Side-chain swaps in a nanobody against a Gilsonvirus ferritin/DPS domain

The target was a ferritin/DPS domain-containing protein from Gilsonvirus, or possibly one domain of it. The site lay mostly on helices, with a few loop residues, and mixed acidic side chains with polar and hydrophobic ones. The binder was a nanobody of 121 residues with three binding loops, CDR1, CDR2 and CDR3.

Target sequence: MNANLEEILGGLITASLQTKDFHWNLRGREFLYLHPMLDELYADLNGYADTLAERARAIGQHVTGSVEYSYTSEPIRFDEAVDELSSHLNTNSVHIKNALSQYENDLATQDVLIEIQRGLDKWTWMFNESLS

Starting binder: EVQLVESGGGLVQPGGSLRLSCAASGFRIFYYPAIGWVRRAPGKGEELVAYLRIADGTTDYADSVKGRFTISADISKNTAYLQMNSLRVEDTAVYYCAKGGARRRNRFRHWGQGTLVTVSS

Backbone model:
């Protein structure tokens, strides 16, 4: 199934909310290391969302950033947080990858999506390396 | 309001089939890494029966149901399904739809009431 721009935007926003949720609820020895990195990821994800939303508007599409997210109140540890976030980032990257063919005749939009995909893939890679 | 509503359970004879549905509301299945089915048989803990990784369609199943159960999703209807074939008495359980991370197959959380499947002659 190929995502439209609004669906991709919702995925980015959902990932950013999960990132902040984990930023607040992280516990363990790796706190000082991961806690600030989650804020960096949060900032990047919101930048990707802004870039995507503005492109959608520039080509005349209406998008909403409304998502529903249930925050956890339970503490989360390094391995759990990184595994879930890398999975979420990969999910967003695959959705973008599957959508690229829809824009083979709109290279400017395709370029925006590829840029976001590269950012997601870099974060996914960094998180995956920290699990090994 | 976040809800997962399971349906399609019932009484069926051994060898029979059932199709369970899980209608999600208040969130989009599309945005999560995975959705799955967990069952709880009388006197036993939770068992992850099947899961589906949303972005790439990868599936995995408990050894006890491989070849008999199939998980799927219809993203446009925000609904997941569990097709259960060749049912056995030991499949009797309450089945819950759950969401969670793709790598933590044992850490799924369910939010619904579940649907009872009873397999008996």
């Amino acid at each position: 199934m190929n995502a439209n721009l609004e669906e991709i935007l919702g995925g980015l926003i959902t990932a950013s909310l999960q990132t902040k949720d984990f930023h607040w609820n992280l516990r363990g020895r790796e706190f000082l290391y991961l806690h600030p990195m989650l804020d960096e990821l949060y900032a990047d994800l919101n930048g990707y969302a802004d870039t995507l939303a503005e492109r959608a508007r520039a080509i005349g599409q209406h998008v909403t950033g409304s998502v529903e997210y249930s925050y956890t109140s339970e503490p989360i540890r390094f391995d759990e947080a990184v595994d879930e976030l890398s999975s979420h980032l990969n999910t967003n990257s695959v959705h973008i990858k599957n959508a690229l063919s829809q824009y083979e005749n709109d290279l400017a939009t395709q370029d925006v999506l590829i840029e976001i995909q590269r950012g997601l893939d870099k974060w996914t890679w960094m998180f995956n390396e920290s699990l090994s | 309001e976040v809800q997962l509503v399971e349906s399609g359970g019932g009484l069926v004879q051994p060898g029979g089939s059932l199709r369970l549905s899980c209608a999600a509301s208040g969130f989009r299945i599309f945005y999560y890494p995975a959705i799955g089915w967990v069952r709880r048989a009388p006197g036993k803990g939770e068992e992850l029966v099947a899961y589906l990784r949303i972005a790439d369609g990868t599936t995995d199943y408990a050894d006890s149901v491989k070849g008999r159960f199939t998980i799927s999703a219809d993203i446009s209807k925000n609904t997941a399904y569990l097709q259960m074939n060749s049912l056995r008495v030991e499949d009797t359980a309450v089945y819950y739809c759950a969401k969670g991370g793709a790598r933590r197959r044992n850490r799924f959380r369910h939010w619904g009431q579940g649907t009872l499947v009873t397999v008996s002659s």

Nothing here was measured; structures and outcomes alike were computed. Residues are numbered sequentially along each chain, without an antibody numbering scheme. Every swap was in the binder, and each mutant was built on and compared with the running best, initially the starting binder.

Mutant 1. The binder was altered by L52I+A102S, and its predicted grip on the target tightened. In CDR3, alanine 102 had only grazed target S87, whereas serine, with its added hydroxyl, hydrogen-bonded to target D83. Position 52 in CDR2 made no lasting contact as either residue. Elsewhere, binder Y31 gained a backbone hydrogen bond to target H88, and binder Y32 settled against target T14. The serine's bond was a plausible contributor, though the swaps were not tested separately. Both entered the running best.

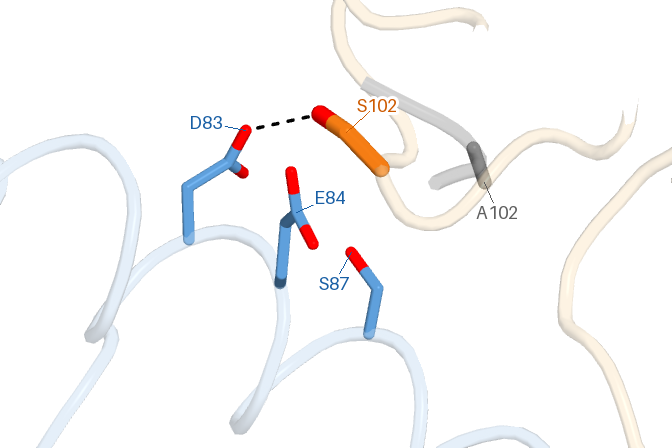
A102S beside target D83, E84 and S87, with the old side chain gray, the new one orange and target residues blue. Here and below, any dashes link polar atoms that lie close in one sampled model; only those that persist from model to model count as bonds in the text.

Mutant 2. G26S+R53V+G101V was likely beneficial for binding, relative to the running best. In CDR3, glycine 101 had brushed target D83, E84 and S87, while valine supplied a side chain that rested against E84. Serine 26 in CDR1 lightly touched target E68 and S70, and position 53 in CDR2 stayed out of steady contact. A salt bridge to target E80 passed from binder R109 to R107. The added packing may have helped, but no swap could be credited alone. All three were carried forward.

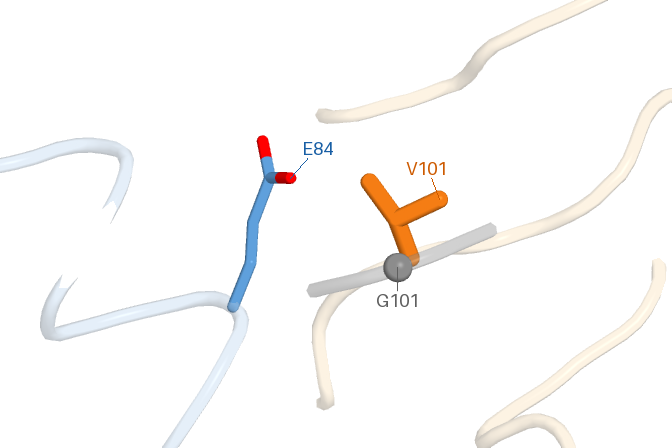
G101V beside target E84.

Mutant 3. What F27R+Y32K did, basically, was reduce predicted binding sharply. Both swaps replaced a CDR1 aromatic ring with a flexible, positively charged chain. Binder Y32 had lain against target T14 and H88, while binder F27 had scarcely reached target E68. The mutant could not be placed reliably on the target, so its contacts were unknown. Losing the rings may have cost both interface packing and support for the loop. The swaps were dropped.

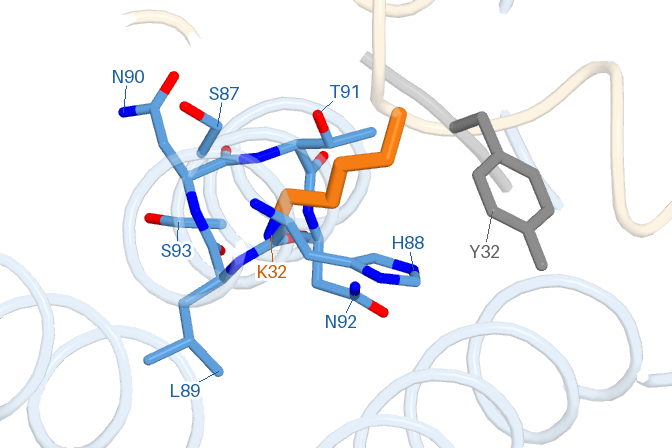
Y32K, with the mutant laid onto the earlier design's pose, near target S87, H88 and T91.

Mutant 4. With R103G+R109G, the binder's modelled grip loosened greatly, and the running best stood. In CDR3, R103 had packed against target S87 and N90 and hydrogen-bonded to N90; glycine kept only a backbone bond to S87. Binder R109 had formed a salt bridge with target E84, which glycine could not replace. Removing two positive charges near an acidic surface probably hurt, and two more glycines may also have made the loop floppier.

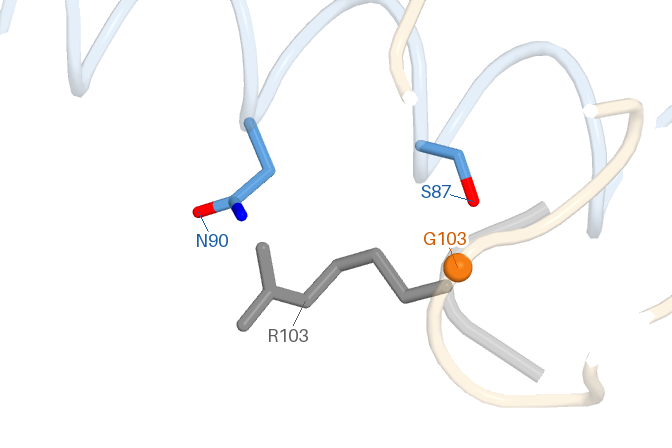
R103G beside target S87 and N90.

Mutant 5. S26G+V101P+N106K was likely detrimental to binding and was not kept. Proline 101 leaned on target E84 as valine had, and position 106 in CDR3 had no steady partner before or after. Glycine 26 lost a faint contact with target S70. Elsewhere, binder A55 lost its backbone hydrogen bond to target N98, while binder R109 gained a salt bridge to target E80. These mixed changes did not clearly explain the decline.

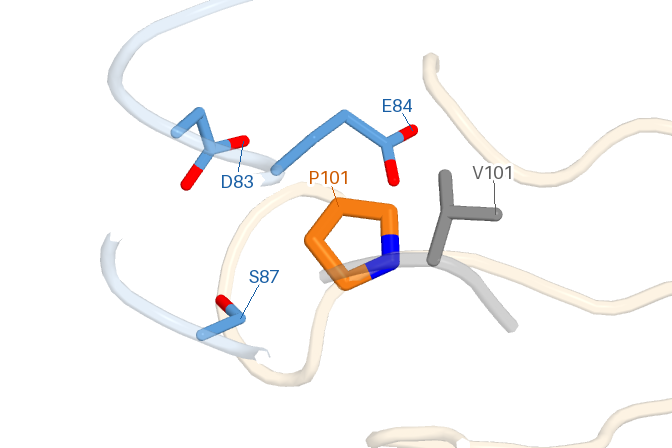
V101P beside target D83, E84 and S87.

Mutant 6. A55H+V101L+S102L cut predicted binding severely and was discarded. In CDR2, the small A55 had nestled against target T91 and V94. In CDR3, V101 had rested on target E84, and S102 had hydrogen-bonded to target D83. All three replacements were bulkier, and leucine 102 had no hydroxyl to offer. Crowding and a lost polar contact were reasonable suspects, but no dependable model of the complex emerged to check them against.

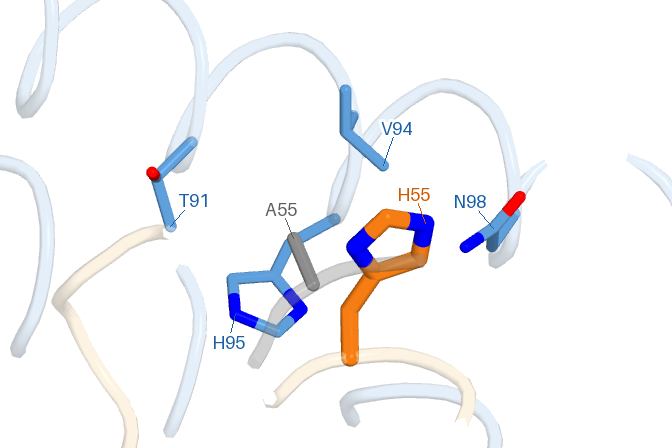
A55H beside target T91, V94, H95 and N98.

Mutant 7. The binder was altered by Y32H+R109Y, and its computed grip became much looser. Histidine 32 kept packing against target H88 and added a hydrogen bond to it, but lost tyrosine's contact with target T14. Tyrosine 109 touched and hydrogen-bonded to target E84, where arginine had made a salt bridge. The new hydrogen bonds apparently did not repay the loss of a larger ring and a charge pair. Neither swap was retained.

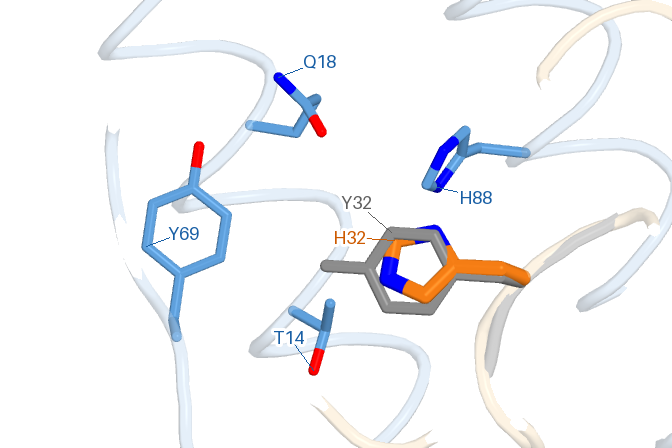
Y32H among target T14, Q18, Y69 and H88.

Mutant 8. F30R+Y31N+R109G was likely detrimental relative to the running best, which stayed in place. In CDR1, arginine 30 gained a salt bridge with target E7 but gave up phenylalanine's contact with target A3. Asparagine 31 hydrogen-bonded to target T14 but no longer covered target G10. Glycine 109 again forfeited the salt bridge to target E84, and binder R107 lost one to target D83. The lost CDR3 charge pairs may have outweighed the new polar contacts in CDR1.

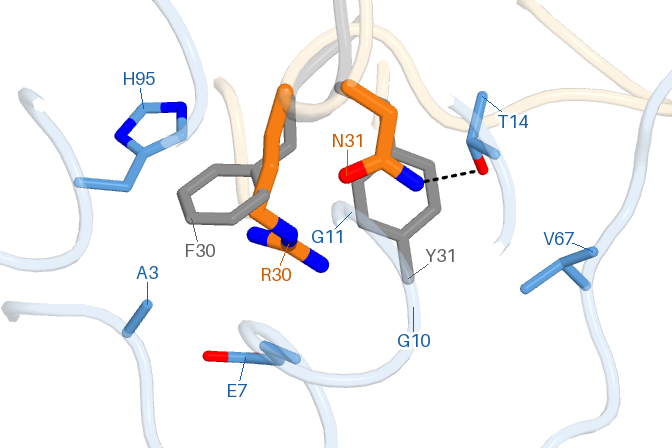
F30R+Y31N near target A3, E7, G10, G11, T14 and H95.

Mutant 9. What S26G+V101G+S102A did was reduce expected binding, so it was set aside. All three swaps restored starting residues. Glycine 101 no longer packed against target E84, and alanine 102 exchanged the hydrogen bond to target D83 for a backbone bond to target S87. Glycine 26 merely skimmed target E68. The result suggested that at least one of the three replaced residues had been useful in this setting, without showing which.

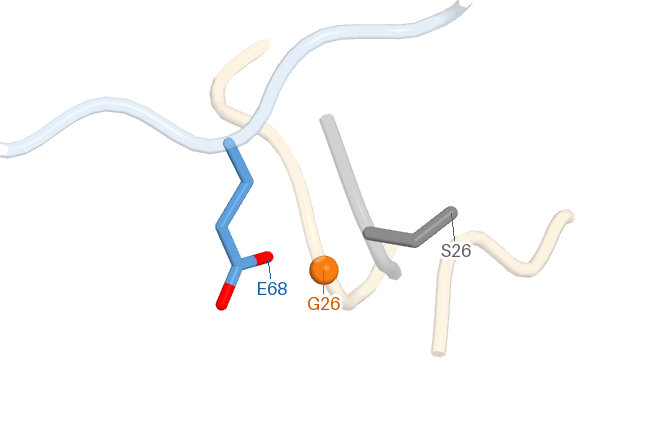
S26G beside target E68.

Mutant 10. After F30W+P33N, the predicted hold on the target was far weaker, and the running best was unchanged. In CDR1, F30 had fitted against target A3, E7 and H95, and P33 against target S87. No trustworthy placement was found for the mutant. Tryptophan may have been too large for its spot, or removing proline's backbone constraint may have let the loop lose its shape.

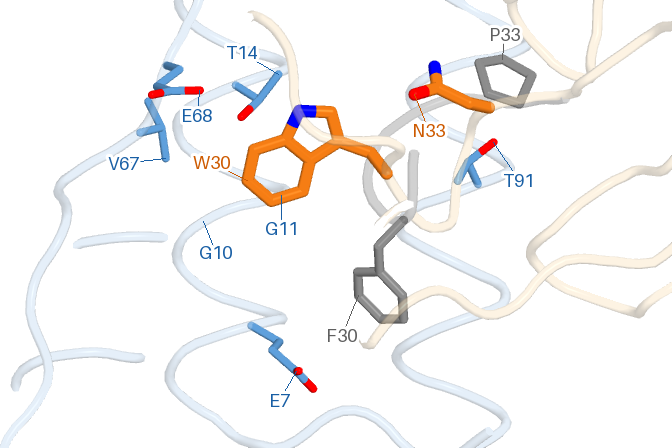
F30W+P33N, with the mutant laid onto the earlier design's pose, near target E7, T14, E68 and T91.

Mutant 11. V101G+R103P was likely beneficial for binding and became the running best. Glycine 101 replaced valine's packing with a backbone hydrogen bond to target E84. Proline 103 gave up all of arginine's contacts with target S87 and N90. Nearby, binder R105 gained a salt bridge to target D83 and binder R109 came to rest on target F22, although binder Y31 and A55 each lost a backbone hydrogen bond. Proline may have held CDR3 in a shape that served its neighbours better. Since V101G had also appeared in mutant 9, its value probably had to be judged with the rest of the loop.

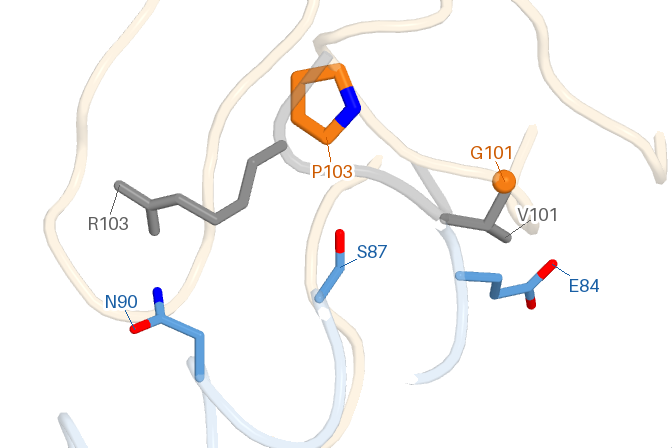
V101G+R103P near target E84, S87 and N90.

Mutant 12. Basically, G101A+S102T+R105Q reduced modelled binding a great deal, and it was dropped. Alanine 101 and threonine 102 each added just a methyl group, yet the hydrogen bonds from these positions to target E84 and D83 disappeared. Glutamine 105 still lay against target D83 but, being neutral, could not form a salt bridge. Binder R109 also slipped off target F22 and I76. This stretch of CDR3 seemed to depend on close fit, positive charge or both.

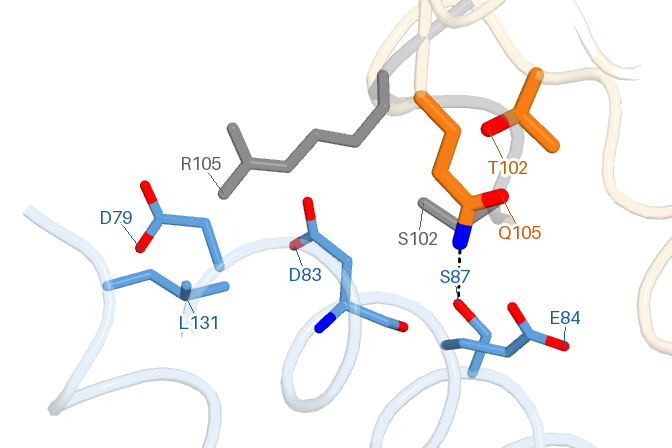
S102T+R105Q near target D79, D83, E84, S87 and L131.

Mutant 13. The binder was altered by F27K+R105W, which greatly loosened its predicted grip. Tryptophan 105 spread over target D79, E80 and D83 but lost the salt bridge to D83, and lysine 27 only grazed target E7. Binder R107 and R109 gained salt bridges to target E80, while binder F30 and A55 lost some packing. A large neutral ring was probably a poor match for three carboxylates, though losing F27 may also have unsettled CDR1. Neither swap was kept.

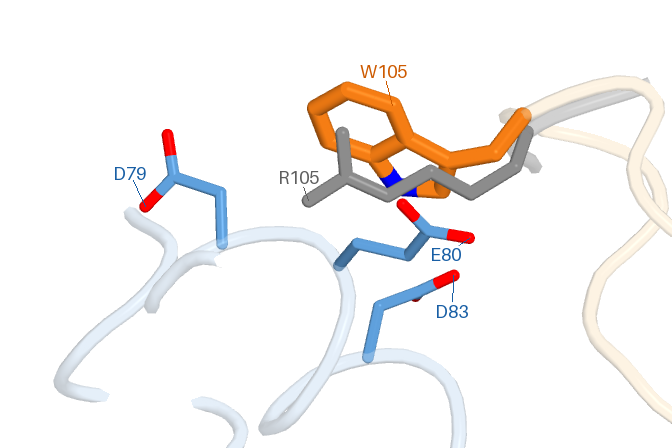
R105W, with the old binder laid onto the new pose, beside target D79, E80 and D83.

Mutant 14. F30W+H110L was likely very detrimental to binding and was rejected. Tryptophan 30 preserved the contacts with target A3 and H95 but not the one with target M1. In CDR3, leucine 110 sat against target T72 as histidine had, while binder R104 lost its salt bridge to target D83. These changes only partly explained so large a drop. Both mutants containing F30W fared badly, but each carried a second swap.

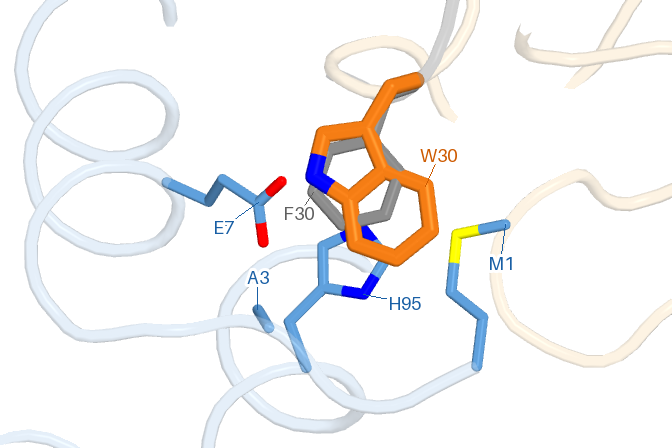
F30W beside target M1, A3, E7 and H95.

Mutant 15. What F30L+Y31N did was leave predicted binding about as it was, so the running best was retained. Leucine 30 kept the packing and backbone hydrogen bond with target H95, and touched target E7 instead of M1 and A3. Asparagine 31 covered less of the target than tyrosine had but hydrogen-bonded to target T14, and binder Y32 gained a hydrogen bond to target Q18. The new contacts may have balanced the lost aromatic packing.

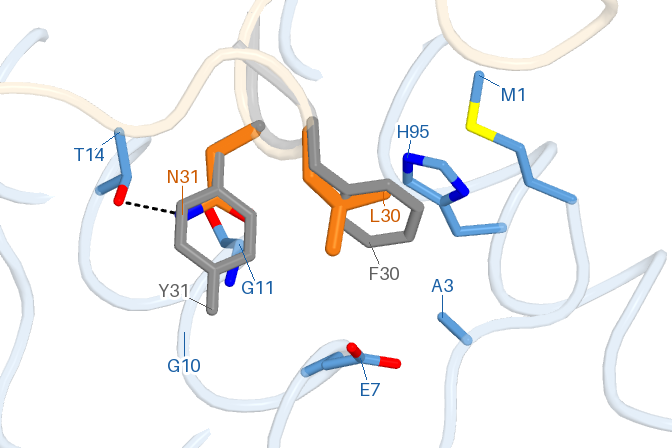
F30L+Y31N near target M1, A3, E7, G11, T14 and H95.

Mutant 16. With S26G+G100I, the computed grip slackened sharply, and the swaps were discarded. In the running best, S26 had made a backbone-to-backbone hydrogen bond with target Y69; glycine left only glancing contacts along that loop. In CDR3, glycine 100 had brushed target E84, whereas isoleucine found no steady partner, and binder G101 lost its backbone bond to E84. A bulky, branched residue may have distorted CDR3, though either swap could have been responsible.

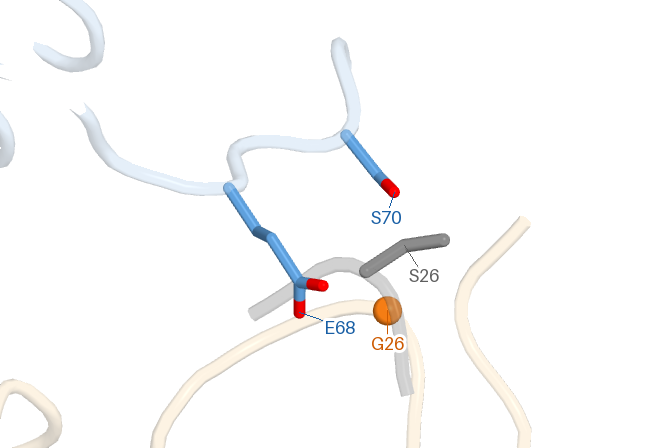
S26G beside target E68 and S70.

Mutant 17. I29L+G100I was likely strongly detrimental relative to the running best and was not adopted. Position 29 in CDR1 had no lasting target contact as either residue, and isoleucine 100 again made none. Binder R109 and H110 lost their packing against target I76 and T72, respectively, although some contacts formed elsewhere. A second large decline with G100I suggested that the loop needed glycine's small size or backbone freedom there, but the swap was never tested alone.

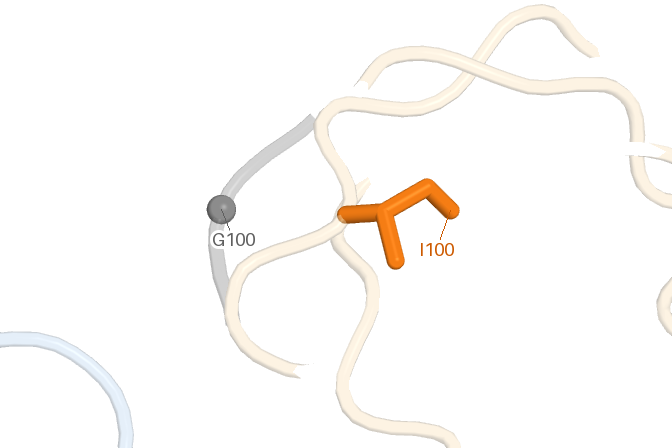
G100I, with the old binder laid onto the new pose and no target residue near enough to be drawn.

The overall best was mutant 11, which differed from the starting binder by G26S+L52I+R53V+A102S+R103P, position 101 having returned to glycine. It was predicted to bind far better than the start, and its interface was modelled with moderate confidence.

Final binder: EVQLVESGGGLVQPGGSLRLSCAASSFRIFYYPAIGWVRRAPGKGEELVAYIVIADGTTDYADSVKGRFTISADISKNTAYLQMNSLRVEDTAVYYCAKGGSPRRNRFRHWGQGTLVTVSS

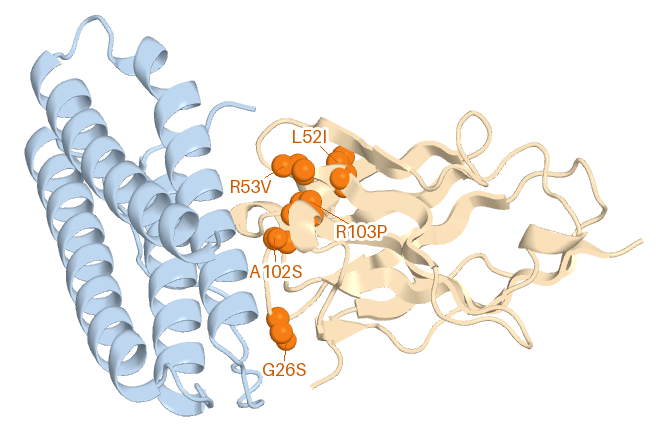
The whole final complex, with the target pale blue, the binder pale orange and side chains that differ from the start shown as orange spheres.

Overall, the predictions favored a binder that met the target's acidic patch with a positively charged CDR3. Binder R104 and R105 paired with target D83, and binder R109 paired with target E84 while lying against target F22 and I76. Small residues preceded these arginines: glycines at 100 and 101, and a serine at 102 that hydrogen-bonded to target D83. Valine at 101 had also served in an earlier running best. Proline at 103, introduced together with glycine 101, was favored despite making no steady contact, perhaps because it shaped the loop.

Across the rest of the site, the predictions favored close packing, with binder F30 on target H95, binder Y31 over target G10 and G11, binder Y32 and P33 around target H88, and the small binder A55 against target T91 and V94. Binder S26 added a backbone link to target Y69. Leucine 30 with asparagine 31 was an acceptable alternative to the two rings. Because swaps always came in groups, the cautions were inferences: the predictions disfavored mutants that removed arginine at 105 or 109, added bulk at 55, 100 or 102, put tryptophan at 30, returned 26 to glycine, or replaced binder F27 or Y32.